# Editing a nanobody against the transcriptional regulator Cro

The target is the DNA-binding transcriptional regulator Cro from Rhizobacter sp. OV335.

Target sequence: MRAMNYADILDHFGTQVAAAQALKINQSNLSDWKGRGSIPPLRQLELEALTAGKLKAGSECDKFRVPGHQAA

Starting nanobody, numbered sequentially: QVQLVESGGGSVQAGGSLRLSCAASGNVSILLLMGWFRQGPGKEREGVASILRSVGVTYYTDSVKGRFTISQDNAKNTIYLQMNSLKPEDTAMYFCAGIGDNVIPSGGGGVYAYWGRGTQVTVSS

Every structure and binding outcome here is predicted by computation, not measured.

## CDR3 and the target's C-terminal tail

The first mutant is I99F/Y112D. In the starting binder, I99 rests against target L42 and F64, while Y112 lies along target G68, H69 and Q70, with a backbone hydrogen bond to Q70. Predicted binding is essentially unchanged, so the starting design remains the baseline. The binder shifts: F99 moves onto target P67, and D112 has no lasting contact. New contacts may offset the losses, as binder L33 reaches target F64, binder F37 meets target P67, and binder S50 hydrogen-bonds to the backbone of target R65.

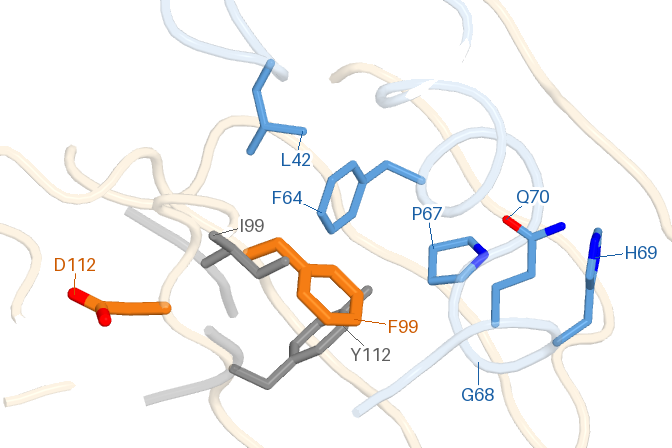
I99F/Y112D near target L42, F64 and P67 to Q70, with old side chains in gray, new ones in orange and target residues in blue. Dashes in these pictures mark polar contacts in a single prediction; the text counts only contacts that most of the models share.

Next comes L32Y/V103Y/G107D. Binder L32, in CDR1, sits against target L42 and R43; in CDR3, V103 has no stable partner and G107 grazes target K63. Predicted binding is weaker. Y32 keeps the leucine's contacts and adds hydrogen bonds to target R43 and E46, Y103 brushes target P40 and P41, and D107 stays clear. The contacts look richer, so they don't explain the loss.

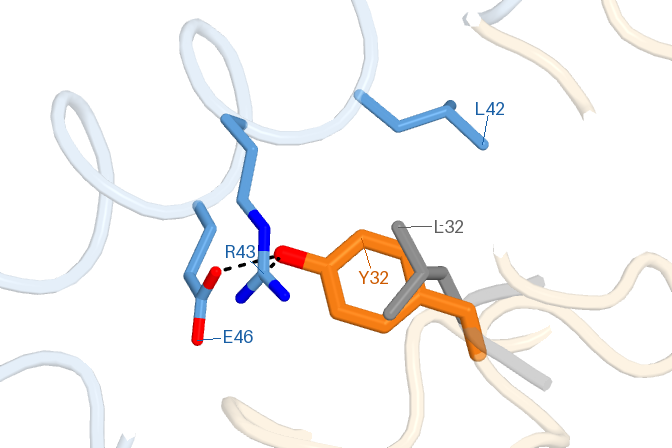
L32Y beside target L42, R43 and E46.

G56D/G110T replaces two binder glycines: G56 in CDR2, which makes no regular contact, and G110 in CDR3, which skims target F64 and A71. The pair is predicted to boost binding and becomes the baseline. T110 leans on target F64 and makes a backbone hydrogen bond to target Q70, while D56 remains unengaged. Binder D101 settles against target R43, although binder I99 loosens from target L42 and F64, and binder F37 from target G68. Threonine may give the tail more surface to rest on, but either edit could also help by restricting a flexible loop.

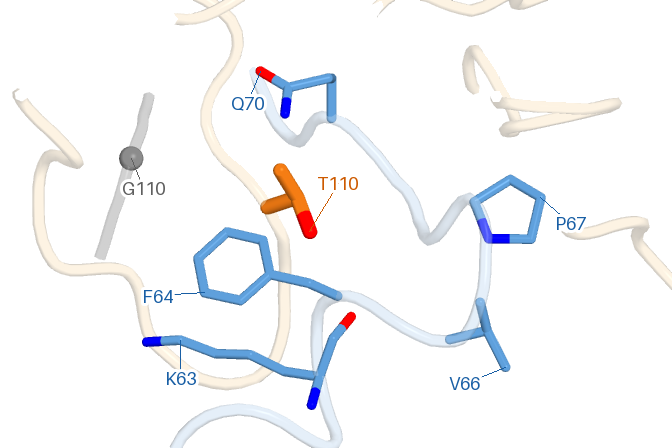
G110T near target F64, P67 and Q70, with the old binder overlaid on the new pose.

T110G/V111T removes that threonine from target F64 and Q70 and also changes binder V111, which only brushes Q70. Predicted binding holds about level, and the baseline keeps T110. G110 merely skims target F64, and T111 has no stable partner. Binder I99 and F37 recover their earlier contacts as D101 eases off target R43. The two arrangements may be nearly equivalent, which cautions against crediting the previous gain to T110 alone.

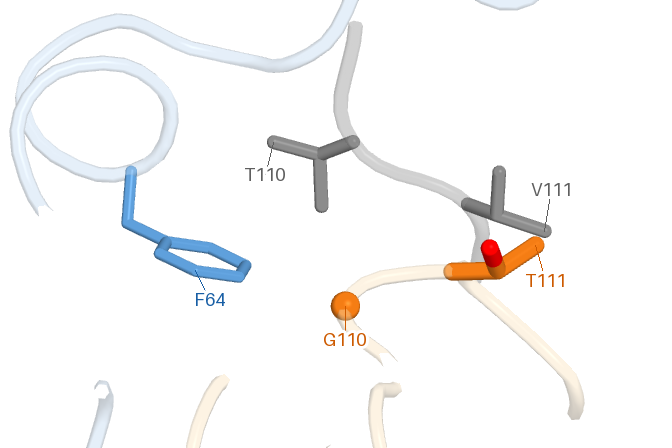
T110G/V111T beside target F64, with the old binder superimposed on the new pose.

## The loops around target L42 and R43

L32Y/T110V/V111L changes the binder leucine on target L42 and R43, the threonine on target F64 and Q70, and the valine near Q70. It is predicted to diminish binding. Y32 again hydrogen-bonds to target R43 and E46, V110 stays on target F64, and L111 reaches target A71. However, position 110 loses its bond to target Q70, and the backbone bond between binder G47 and target G68 disappears. A looser tail could be responsible, as could the bulky tyrosine shared with the earlier L32Y mutant.

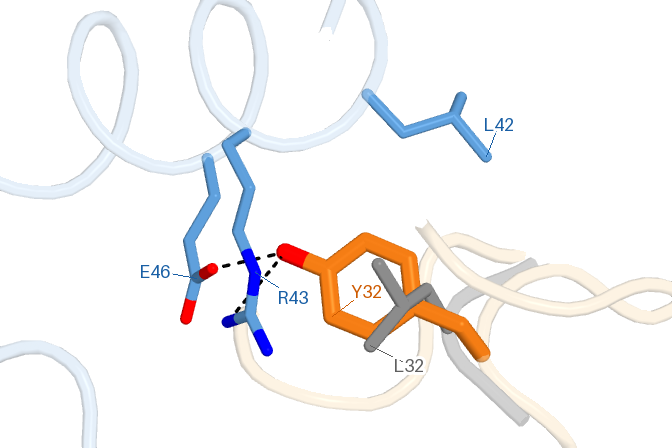
L32Y and the target residues L42, R43 and E46.

In G100I/D101W/T110S, binder G100 starts at the edge of target L42, D101 forms a salt bridge with target R43, and T110 holds target F64 and Q70. Predicted binding is reduced. I100 still only grazes target L42, W101 lies against target R43 with no charge to pair with it, and S110 just skims target Q70 and A71. The restored contacts of binder F37 and I99 apparently cannot make up for what positions 101 and 110 give away.

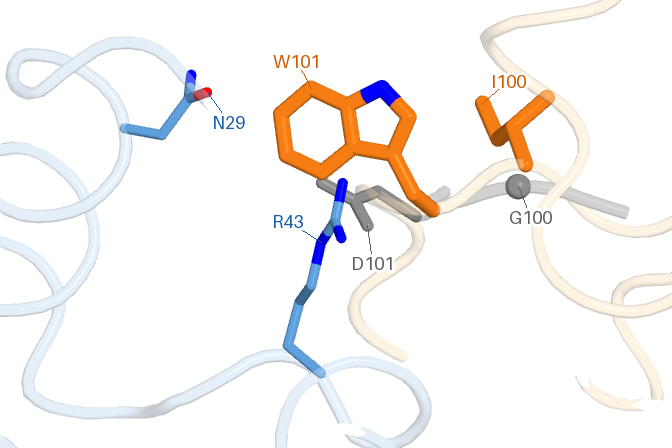
D101W and G100I with target N29 and R43.

L33P/D101E/S106G alters binder L33, which touches target L42, along with the aspartate paired with target R43 and a serine outside the interface. Predicted binding is much weaker. P33 still touches target L42, but the binder moves, E101 disengages, and binder L32 loses target R43. G106 stays out of contact. Proline may distort CDR1, or the longer acid may fit poorly; this mutant cannot separate the two.

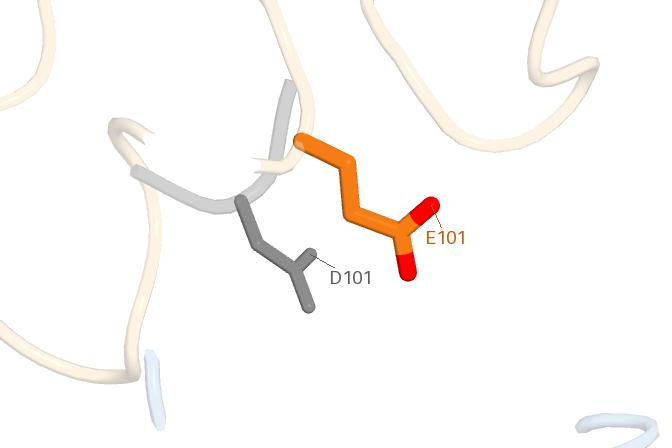
D101E with the old binder overlaid on the new pose and no target residue within drawing range.

## CDR2 and the neighboring loops

L52D/V111N edits binder L52, which nestles against target L45 and E46, and the valine bordering target Q70. It is predicted to weaken binding sharply. The model finds no reliable placement for this binder, so new contacts cannot be read. A plausible cause is that aspartate removes a hydrophobic partner from target L45 while putting a negative charge beside target E46.

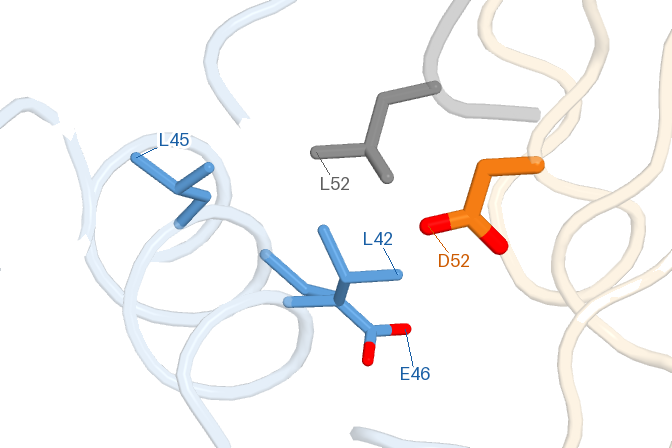
L52D with target L42, L45 and E46.

S50K/G100F enlarges two small binder residues, S50 at the fringe of target P67 and G100 at the fringe of target L42. Predicted binding is greatly reduced. K50 hydrogen-bonds to the backbone of target V66 and, along with binder T61, presses on target P67. F100 gains no real contact. Those contacts don't account for the drop, though large side chains might crowd the binder's own structure here.

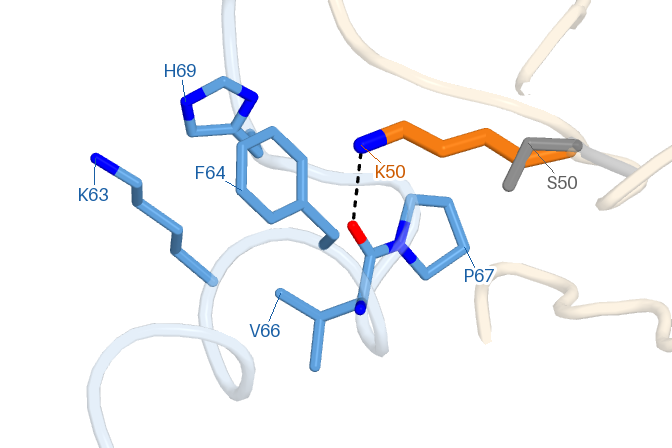
S50K among target K63, F64, V66, P67 and H69.

With L32Q/G109S, the binder leucine on target L42 and R43 turns polar, as does a CDR3 glycine that grazes target K63. Predicted binding is about the same, and neither edit is kept. In a shifted pose, Q32 retains only target L42, and S109 has no partner. Binder F37 trades target Q70 for G68 and binder Y59 gains target P67, while binder G47 loses its backbone bond and D101 its packing against target R43. Gains and losses seem to cancel.

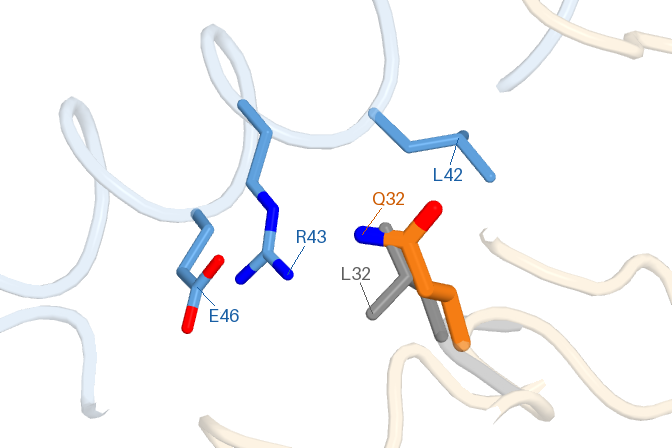
L32Q next to target L42, R43 and E46.

L32I/Y59L/D101E spans all three CDRs. Binder L32 contacts target L42 and R43, Y59 lies against target R65, and D101 pairs with R43. The combination is predicted to diminish binding substantially. Yet I32 adds target E46, L59 stays on target R65, and E101 keeps the salt bridge while reaching target P40. The contacts offer no clear explanation, but keeping the charge pair is evidently not enough.

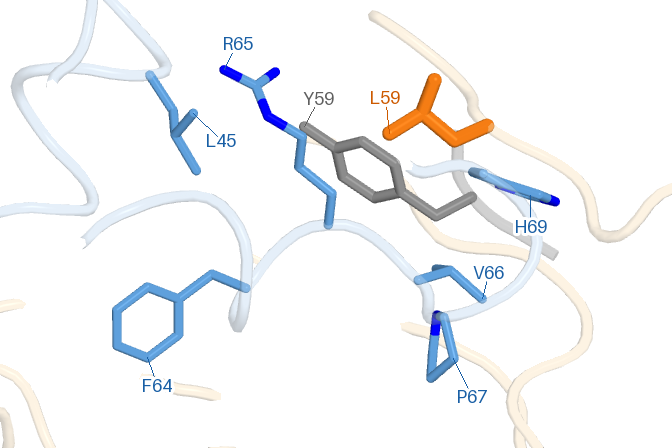
Y59L near target L45, F64, R65 and P67.

S50V/D101L puts hydrophobic side chains in place of the binder serine near target P67 and the aspartate paired with target R43. Predicted binding is far weaker, and no trustworthy bound arrangement emerges. Leucine's side chain can neither pair with arginine nor accept hydrogen bonds, so position 101 is a reasonable suspect, although V50 may contribute.

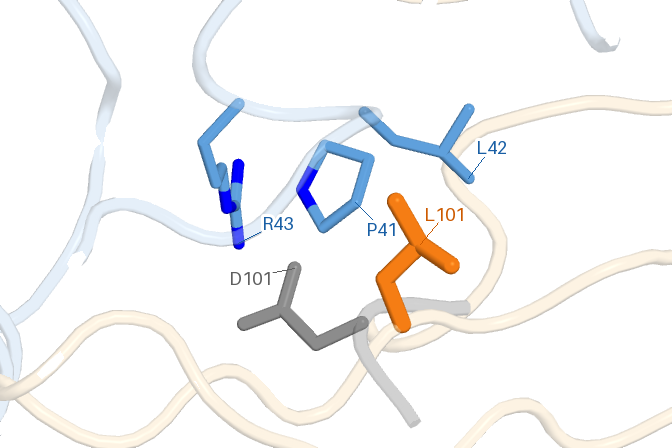
D101L near target P41, L42 and R43, with the mutant placed on the earlier design's pose.

## Target E46 and the rim of the interface

L32Q/S54R/V103G changes binder L32 on target L42 and R43, binder S54, which hydrogen-bonds to target E46, and the unengaged V103. Predicted binding is roughly unchanged, so the baseline stands. Q32 touches target L42 and hydrogen-bonds to E46, and G103 contacts nothing. R54 lies against target E46 and bonds to the backbone of target L23, but its positive charge comes close to target R43, which may cancel the benefit. Binder D101 exchanges its salt bridge for hydrogen bonds to the backbone of target L42 and R43, suggesting that aspartate has another way to hold this site.

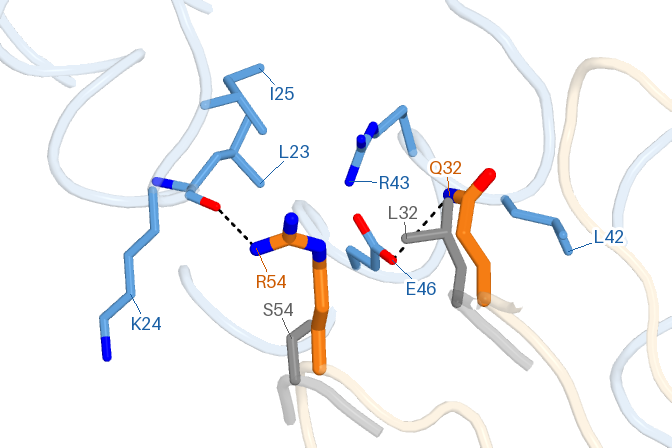
S54R and L32Q with target L23, L42, R43 and E46.

G109R/V111L edits two peripheral binder residues, which lightly touch target K63 and Q70 respectively. There is little change in predicted binding, and neither edit is carried forward. R109 skims target H69, Q70 and A71, L111 remains marginal, and binder Y112 regains a backbone hydrogen bond to target Q70. The larger side chains probably remain too exposed to add much.

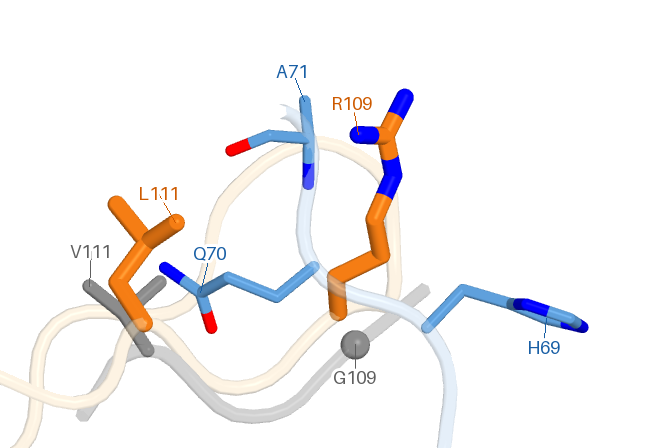
G109R/V111L alongside target H69, Q70 and A71.

L32Q/S54A returns to the binder leucine on target L42 and R43 and the serine bonded to target E46. Predicted binding is improved, and this mutant becomes the baseline. Q32 keeps target L42 and takes over the hydrogen bond to target E46, against which A54 now rests. Binder F37, G47, Y59 and D101 undergo the same contact changes as in L32Q/G109S. Since L32Q brings no net gain with its other partners, the benefit may come from alanine or from the pairing: glutamine satisfies the acid, while alanine fits beside it without bringing a charge near target R43.

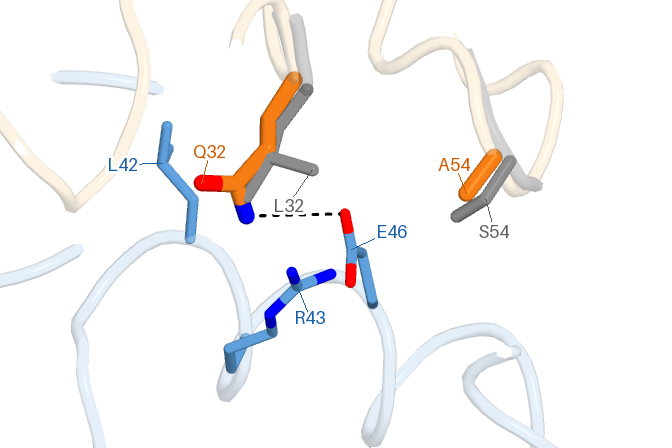
L32Q/S54A with target L42, R43 and E46.

## The surface facing target F64 to P67

In this baseline, binder L33 touches target L42 and F64, and binder Y59 touches target R65 and P67. L33F/Y59L changes both. It is predicted to weaken binding severely, and the modelled placement is too uncertain to interpret. Phenylalanine may be too large for the space between target L42 and F64. However, Y59L also appears in an earlier steep loss, so neither edit can be singled out.

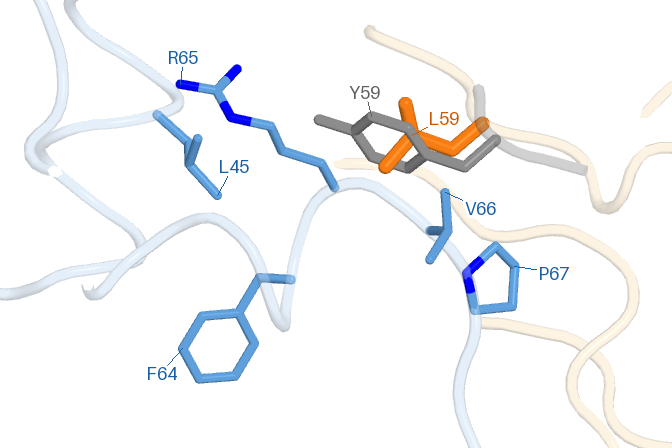
Y59L with target L45 and F64 to P67.

R53K/Y59G/I99T combines edits to binder R53, which has no consistent contact, Y59 on target R65 and P67, and I99, now only grazing target L42 and F64. The mutant is predicted to strengthen binding and becomes the baseline. K53 stays unengaged, G59 only skims target R65 and P67, and T99 brushes target L42. The binder repositions so that its V111 lies against target K63 and F64, while its T110 leaves F64 and its F37 leaves target G68. The gain may come from this reseating, since the new residues touch so little. Removing the side chain at 59 might allow a movement that leucine does not, but no edit is tested alone.

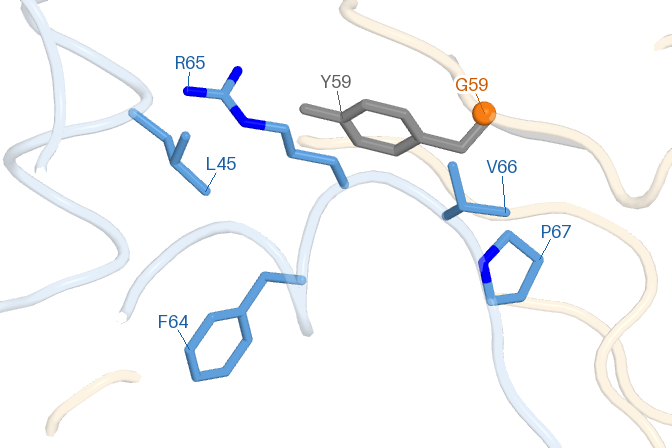
Y59G with target L45 and F64 to P67.

## What this target wants from a binder

The best design overall carries L32Q/R53K/S54A/G56D/Y59G/I99T/G110T, and its predicted binding is much stronger than that of the starting nanobody, with a confidently modelled interface.

Final sequence: QVQLVESGGGSVQAGGSLRLSCAASGNVSILQLMGWFRQGPGKEREGVASILKAVDVTGYTDSVKGRFTISQDNAKNTIYLQMNSLKPEDTAMYFCAGTGDNVIPSGGGTVYAYWGRGTQVTVSS

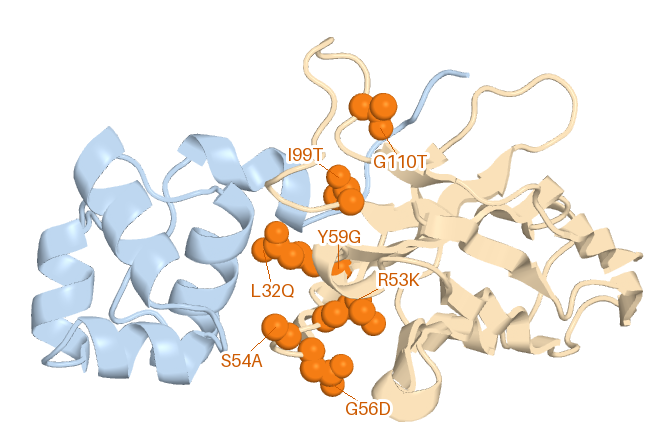
The whole final complex, with the target in pale blue, the binder in pale orange and side chains that differ from the start as orange spheres.

Along the target helix from P41 to L50, the predictions favor modest hydrophobic side chains with a polar partner for target E46. Binder L33 covers target L42 and F64, L52 covers target L45 and E46, and V55 reaches target A49 and L50. Binder Q32 supplies the hydrogen bond to target E46, with a small A54 alongside.

At the start of that helix, they favor aspartate at binder position 101. In the final model it hydrogen-bonds to the backbone of target L42 and R43, a natural role for a short acid at a helix's N-terminus. Every mutant replacing it, even with glutamate, has weaker predicted binding, though each carries other edits.

The target's tail is held by both framework and loops. Binder R45 and G47 make backbone hydrogen bonds with target Q70 and G68 respectively, while binder F37, S50 and W115 together cradle target P67 and Q70. In CDR3, hydrophobic I104 and V111 cover target F64, and T110 hydrogen-bonds to target Q70. Binder position 59 can be glycine, at least alongside K53 and T99.

With the caveat that all edits come in combinations, the predictions disfavor tyrosine at binder position 32, proline or phenylalanine at 33, aspartate at 52, leucine at 59, and larger side chains at 50 and 100. They favor compact residues that let the target's helix and tail seat together, and added contacts alone are a poor guide to predicted binding.